User: The target is a bacterial NadR/Ttd14 AAA domain-containing protein.

Target sequence: MSSALQHRFILTGGPGSGKSTIVDAIIKRGFWSSKEAGRGVIQDQVNIGGDALPWDNQTAFAELMLSWEMRSWHEAEGQTQPCFFDRGVPDVVGYLRLSALTIPRHLENAIEKFRYNRTVFVAPPWRDIYVQDTERKQSFDIAIATYHAMVETYREYDYRLIELPCVSVEDRVDFILSTIQSL

Starting binder: NKLHIIMGMFLFFESFEDFLEFFEELIEQAEESGNVSPEKKEKLKNFLKQFIKYEEHMGKLLKELKKQ

Predicted starting complex, target first:
Amino acid sequence: MSSALQHRFILTGGPGSGKSTIVDAIIKRGFWSSKEAGRGVIQDQVNIGGDALPWDNQTAFAELMLSWEMRSWHEAEGQTQPCFFDRGVPDVVGYLRLSALTIPRHLENAIEKFRYNRTVFVAPPWRDIYVQDTERKQSFDIAIATYHAMVETYREYDYRLIELPCVSVEDRVDFILSTIQSL
Amino acid sequence: NKLHIIMGMFLFFESFEDFLEFFEELIEQAEESGNVSPEKKEKLKNFLKQFIKYEEHMGKLLKELKKQ
């Protein structure tokens, strides 16, 4: 009997997508959400004078993100309603690929062992919000490239991505919740 | 290389303004902490300066990645 009821749902995407506001709205509605590993590790490492940082020891930084994501995965155990993950273990692979770093075998093993619901929500870059500042035109192209790298990574590991519509944050959350309900 | 470092970093931020706000708070945190060496504080500030300098090069970064 396969378990169709994995309660762990990933939200992923690149910059310019509004993902953080979606996460905030999900929490406001009473759902549990993990905290994003990348920013958390950076804050903690700087605070203690550590070198596990993207501009220093990138390999150590990636290992700390992996540990963070595995801890978040365990913290959602026993929940009876959907739990949301502001990125997940596959995003660590995406980071390494964007950084042109080698993917270690234990990270690939972690992706296989720490599975989320097959359905992954991806927030696409949203030009109207991003291009309001014309001096950042070139960074929107990077946002698109980052989005594609994340989508490609998730597909490689047998996830099915559902792109969020470019609508209000509340309508995006309604879309997510209704989609989950119909699974 | 520095271009790949910037590309990987950009994953964690919604915009350049989000990055600036995060790093300004990060520098403030480091200045208030008694556990961060002057060398690490300067390295953090230098990375921020490099990132700001490279904002105009985002299109060039994309071209570099397309060659690979």

Expert: All structures and binding effects here are predictions, not measurements, and may be mistaken.

User: What comes of mutating the binder's glutamine 29 to lysine, methionine 58 to leucine and leucine 62 to isoleucine?

Expert: Predicted binding is about the same, so the starting binder remains the baseline. In helix 3, Leu58 keeps target Ile142 but loses Gln138 and Ser139, while Ile62 trades target Asp141 for Ala145. Binder position 29 has little contact to lose.

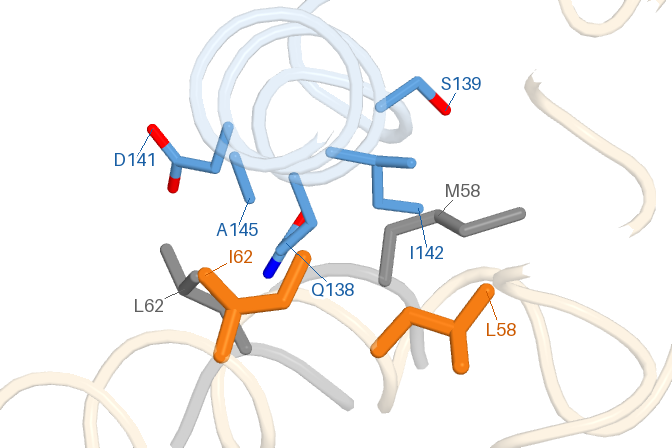
Leucine 62 to isoleucine and methionine 58 to leucine (old gray, new orange), with target Ile142 and Ala145 in blue. Here and below, any dashes link polar atoms that lie close in one sampled model; only those that persist from model to model count as bonds in the text.

User: What about phenylalanine 10 to tyrosine, glutamate 14 to isoleucine, aspartate 18 to isoleucine and leucine 26 to methionine?

Expert: This is expected to hurt badly, and no reliable pose emerges. In the baseline, the binder's loop residue Glu14 hydrogen-bonds to the target backbone from Gly16 to Ser20, and Asp18 pairs with target Arg39. Removing both carboxylates plausibly contributes.

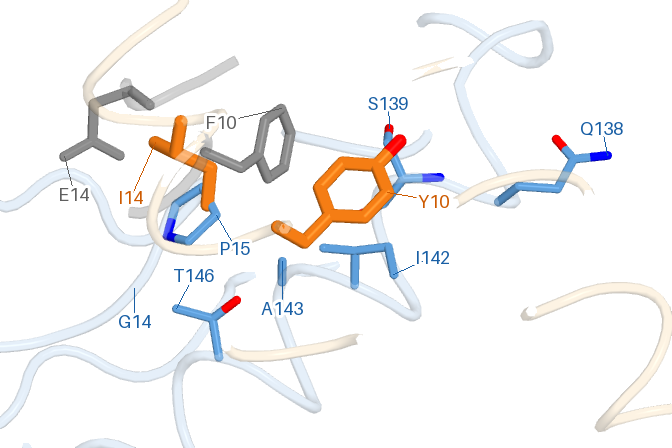
Glutamate 14 to isoleucine and phenylalanine 10 to tyrosine, overlaid on the baseline pose near target Pro15 and Ile142.

User: And methionine 9 to tyrosine, aspartate 18 to glutamine, phenylalanine 22 to aspartate and serine 33 to glutamine?

Expert: These are predicted to destabilize the complex greatly, leaving its geometry uncertain. Helix 2 gives up its salt-bridging Asp18 and the Phe22 ring that lies against target Arg39, Ile42 and Gln43; either loss could matter.

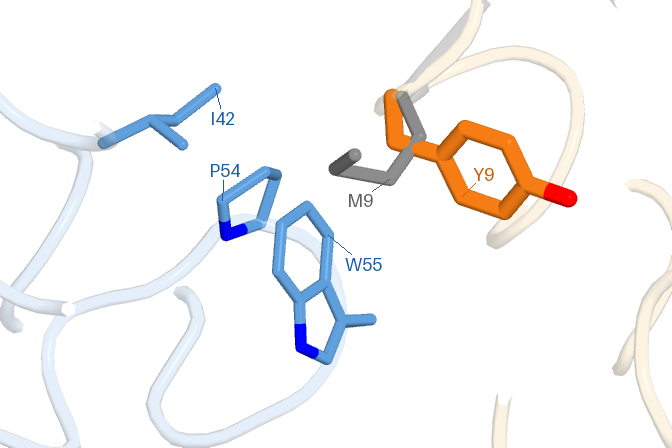
Methionine 9 to tyrosine, with target Ile42, Pro54 and Trp55.

User: How about glycine 8 to serine, phenylalanine 10 to tryptophan and lysine 66 to leucine?

Expert: This design is predicted to improve binding and becomes the baseline. In helix 1, Ser8 seems to fill space that glycine leaves empty, nestling against target Tyr95, Leu98 and Ser99 and hydrogen-bonding to Ser99. Trp10 retains target Pro15 and Ile142, and Leu66 reaches target Thr134. No mutation can be credited alone.

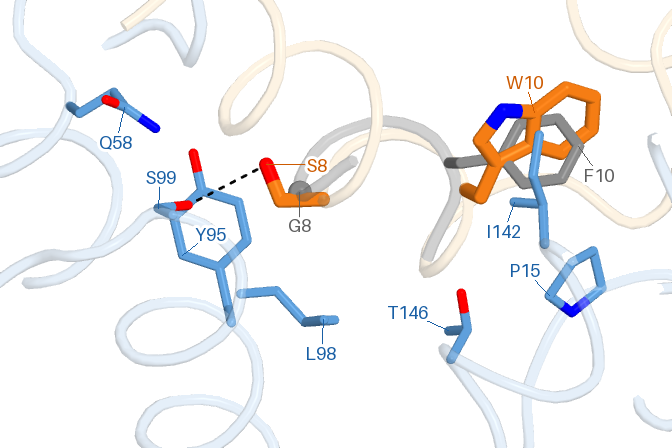
Phenylalanine 10 to tryptophan and glycine 8 to serine, with target Pro15, Tyr95, Ser99 and Ile142.

User: What of phenylalanine 13 to isoleucine, aspartate 18 to glutamine and leucine 26 to phenylalanine?

Expert: Predicted binding is severely impaired, with no dependable placement. Binder Phe13 and Asp18 both engage target Arg39 in the baseline, so that grip may suffer. A ring at binder position 26 might also crowd target Ile42 and Val46.

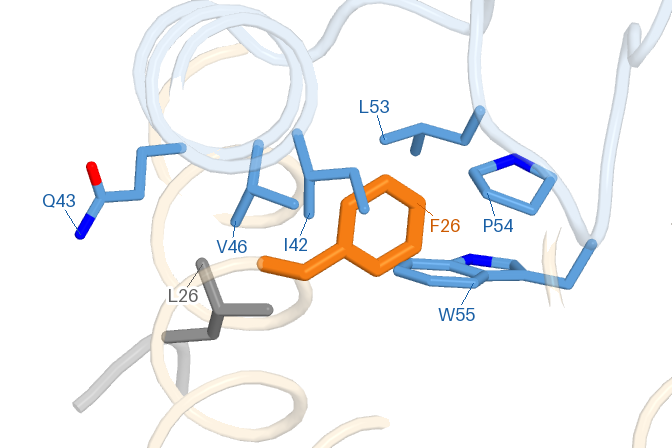
Leucine 26 to phenylalanine, overlaid on the baseline pose beside target Ile42, Gln43 and Val46.

User: And tryptophan 10 to histidine, phenylalanine 12 to tryptophan, glutamate 14 to histidine and valine 36 to asparagine?

Expert: The combination is expected to hurt. Binder His10 and Trp12 preserve their predecessors' contacts, but His14 keeps only the backbone bond to target Gly16. That loss may outweigh Asn36's new hydrogen bond to target Val46.

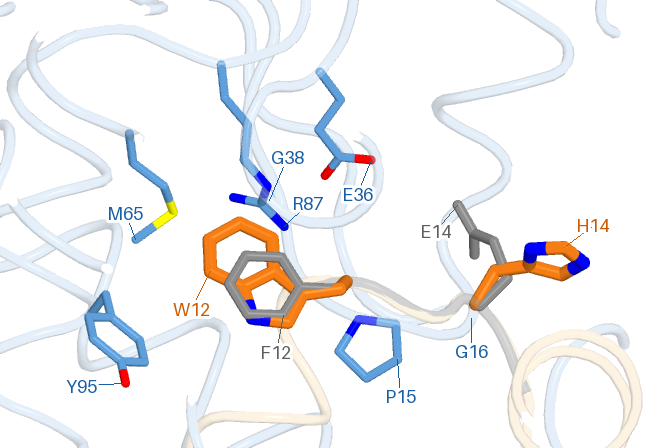
Phenylalanine 12 to tryptophan and glutamate 14 to histidine, with target Gly16, Met65 and Arg87.

User: What about histidine 4 to arginine, phenylalanine 12 to histidine, lysine 40 to arginine and lysine 63 to glutamate?

Expert: Strong destabilization is predicted. In helix 1, His12 bonds to target Glu36 but loses Met65 and Tyr95, suggesting that this pocket prefers a larger, nonpolar ring. Glu63 forfeits a salt bridge to target Glu135, although Arg40 gains one to target Asp56.

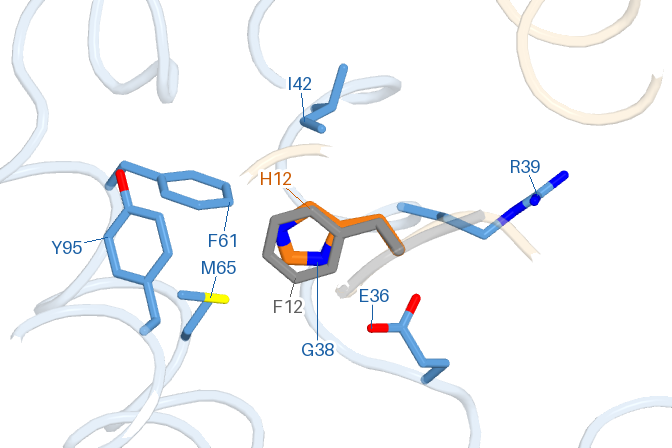
Phenylalanine 12 to histidine, with target Glu36, Phe61, Met65 and Tyr95.

User: How do aspartate 18 to methionine, leucine 44 to proline and lysine 63 to histidine fare?

Expert: They are predicted to impair binding sharply. The salt bridges to target Arg39 and Glu135 disappear. Pro44 only grazes target Trp55, where leucine rests, and may distort helix 3.

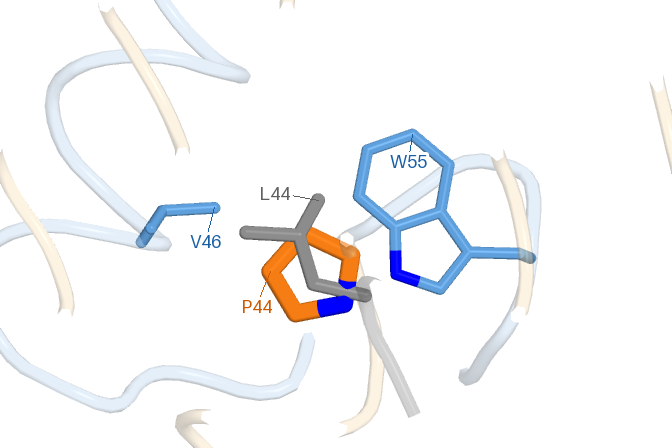
Leucine 44 to proline, with target Val46 and Trp55.

User: And methionine 7 to leucine, glutamine 29 to lysine, glutamate 55 to asparagine and methionine 58 to leucine?

Expert: Together they are predicted to stabilize the complex, giving a new baseline. Leu7 shifts from target Ile142 to Leu98, while binder Leu58 and Leu62 settle against Ile142. This hydrophobic packing may outweigh Glu55's lost hydrogen bond to target Ser139.

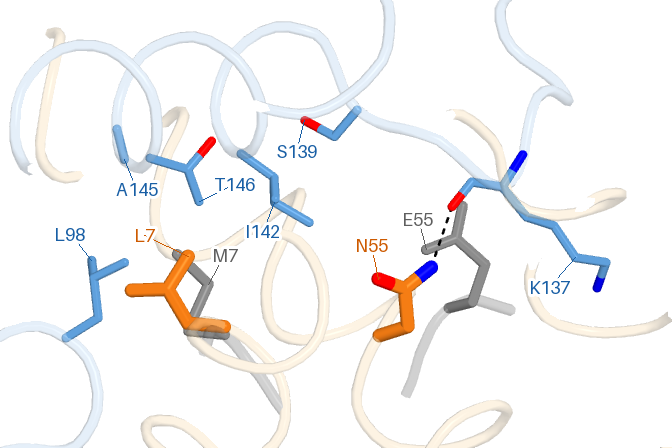
Methionine 7 to leucine and glutamate 55 to asparagine, with target Leu98, Ser139 and Ile142.

User: What of asparagine 35 to lysine, asparagine 55 to serine and leucine 62 to isoleucine?

Expert: Little change is expected, so the baseline stays. The binder's loop position 35 lets go of target Ile48, and Ile62 again swaps target Asp141 for Ala145 while holding Ile142.

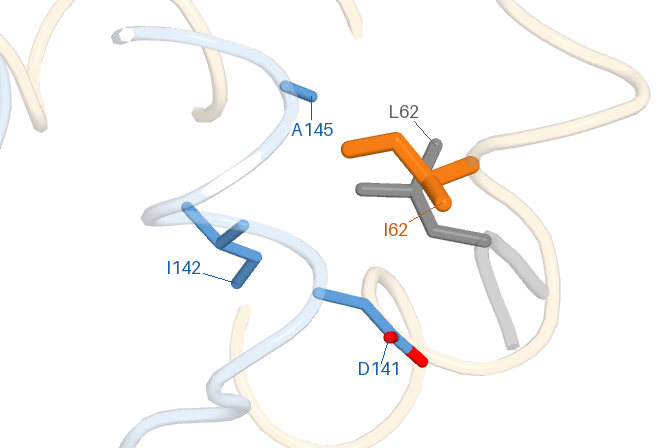
Leucine 62 to isoleucine, with target Asp141, Ile142 and Ala145.

User: How about leucine 26 to lysine, serine 33 to glutamate and leucine 58 to isoleucine?

Expert: Predicted binding falls steeply. Lys26 bonds to target Asn47 but abandons Ile42 and Gln43, and Ile58 loses target Ile142. A polar bond apparently cannot replace the missing packing.

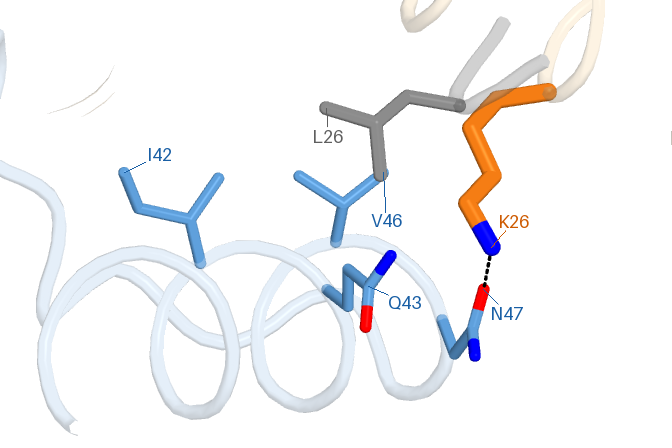
Leucine 26 to lysine, with target Ile42, Val46 and Asn47.

User: And glutamate 14 to aspartate, phenylalanine 22 to isoleucine, leucine 26 to glutamate and leucine 58 to valine?

Expert: These are expected to hurt greatly, and the pose is too uncertain to read. Asp14 may be too short for the target's Gly16 loop, while Glu26 would bring charge to a largely nonpolar target patch.

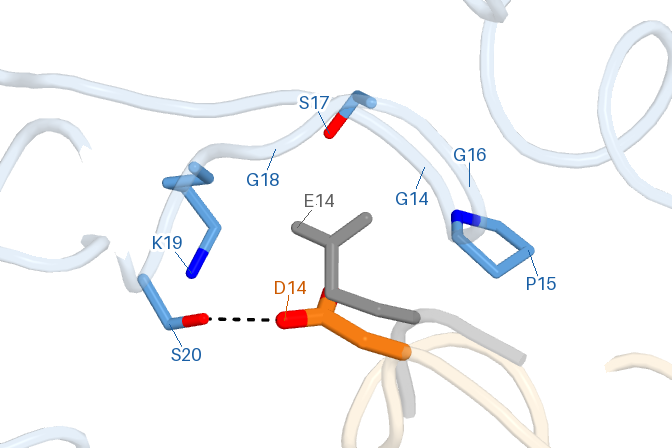
Glutamate 14 to aspartate, with target residues Gly14 through Ser20.

User: What about serine 8 to glycine, phenylalanine 12 to histidine, glutamate 14 to aspartate and leucine 58 to phenylalanine?

Expert: A much less stable complex is predicted. Asp14 bonds to target Ser20 but loses the backbone of Ser17 through Lys19, probably for lack of reach. Gly8 drops the bond to target Ser99, His12 loses target Tyr95, and Phe58 merely brushes target Ile142.

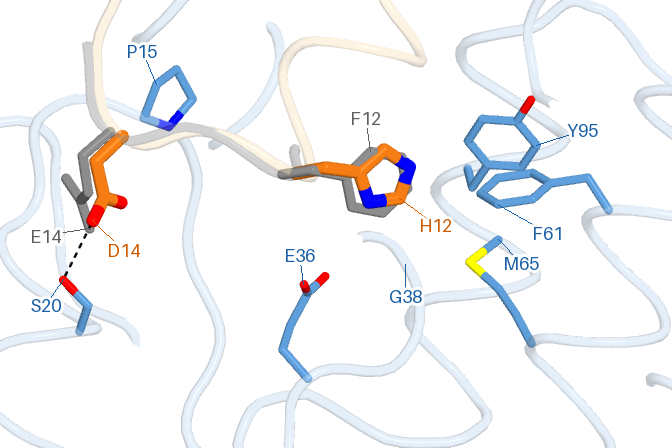
Glutamate 14 to aspartate and phenylalanine 12 to histidine, with target Ser20, Phe61 and Tyr95.

User: How do serine 8 to tyrosine, phenylalanine 47 to serine and leucine 58 to serine fare?

Expert: They are predicted to impair binding substantially. Tyr8, seemingly too bulky for serine's niche, leaves target Leu98 and Ser99 for Pro54. Ser47 still meets target Trp55, but Ser58 loses target Ile142.

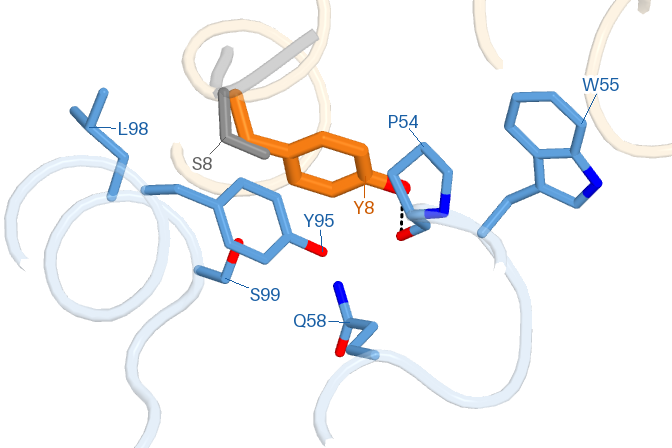
Serine 8 to tyrosine, with target Pro54, Tyr95 and Ser99.

User: And serine 8 to aspartate, phenylalanine 12 to methionine and glutamate 14 to aspartate?

Expert: A large loss of binding is expected. Asp8 preserves serine's contacts, though its charge may be unwelcome. Met12 gains target Ile42 but loses Met65 and Tyr95, and Asp14 bonds to target Ser20 instead of Gly16 through Lys19.

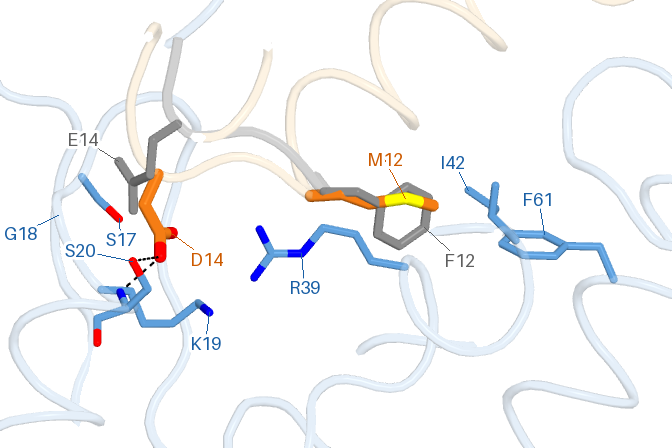
Glutamate 14 to aspartate and phenylalanine 12 to methionine, with target Ser20, Ile42 and Phe61.

User: What of leucine 7 to phenylalanine, aspartate 18 to glutamate and phenylalanine 23 to valine?

Expert: This design is predicted to destabilize the complex markedly. Phe7 keeps target Leu98, and Glu18 still pairs with target Arg39. The cost may lie in Val23 falling short of target Trp55 and Leu62 slipping off target Ile142.

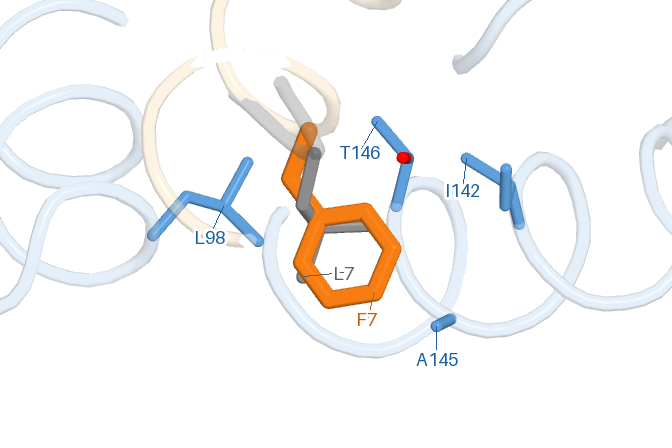
Leucine 7 to phenylalanine, with target Leu98 and Ile142.

User: How about histidine 4 to asparagine, phenylalanine 16 to proline, asparagine 55 to glutamine and leucine 66 to methionine?

Expert: These are expected to hurt. Asn4 replaces packing against target Leu98 with a bond to its backbone, and Met66 moves from target Asp141 to Ile144. The contacts offer no clear explanation.

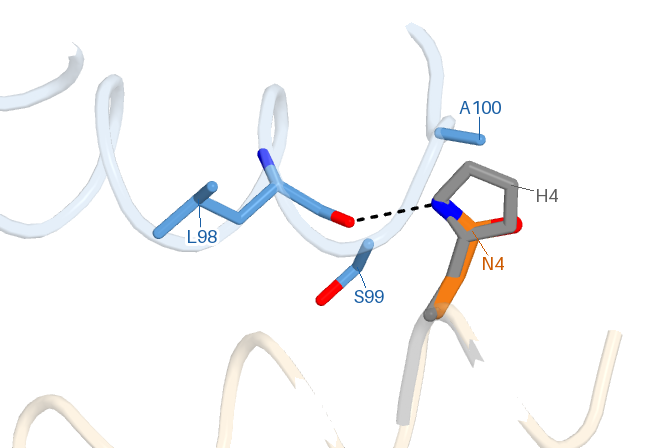
Histidine 4 to asparagine, with target Leu98, Ser99 and Ala100.

User: And tryptophan 10 to methionine, leucine 11 to aspartate, phenylalanine 12 to methionine and phenylalanine 47 to valine?

Expert: Binding is predicted to suffer heavily. Asp11 gains a salt bridge to target Arg87 but loses Tyr95 and Met150. Met10 hardly reaches target Pro15 and Ile142, and Met12 loses target Met65 and Tyr95. Helix 1 probably sheds too much hydrophobic contact.

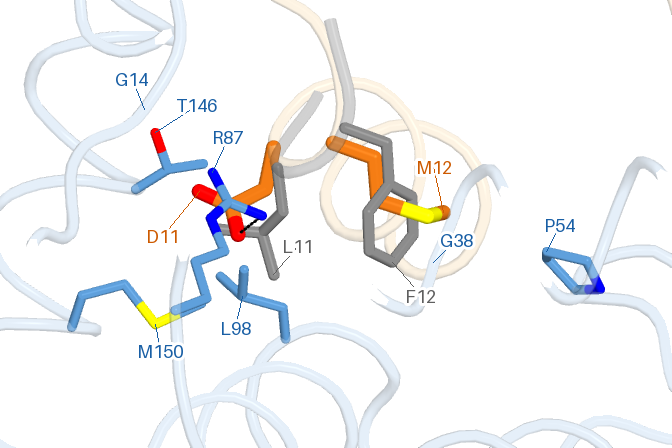
Leucine 11 to aspartate and phenylalanine 12 to methionine, with target Gly38, Arg87 and Met150.

User: Which design comes out best, and what does this target want?

Expert: The best is the baseline carrying Leu7, Ser8, Trp10, Lys29, Asn55, Leu58 and Leu66. It is predicted to bind far better than the start, with a confidently modelled interface.

Its sequence: NKLHIILSMWLFFESFEDFLEFFEELIEKAEESGNVSPEKKEKLKNFLKQFIKYNEHLGKLLKELLKQ

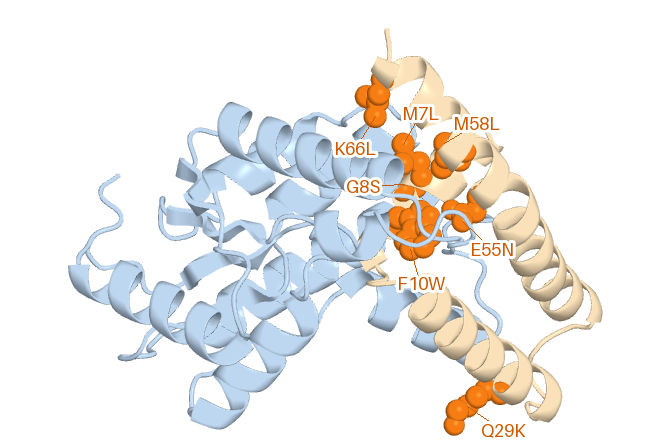
The final complex, with the target pale blue, the binder pale orange and mutated side chains as orange spheres.

Because mutations come in groups, preferences at single positions are inferences. The predictions favor a hydrophobic helix 1, with Trp10 on target Pro15 and Ile142, Leu11 on target Tyr95 and Met150, and Phe12 among target Phe61, Met65 and Tyr95. Small, neutral Ser8 suits the niche by target Ser99. Glu14 has the length and charge for the backbone of target Gly16 through Lys19, and Asp18 pairs with target Arg39.

They also favor nonpolar support: binder Phe22 and Leu26 on target Ile42, binder Phe23, Leu44 and Phe47 around target Trp55, and binder Leu58 and Leu62 on target Ile142. They disfavor designs that shorten or neutralize Glu14, replace Phe12 or Asp18, put bulk at position 8, or add charge at positions 11, 22 or 26.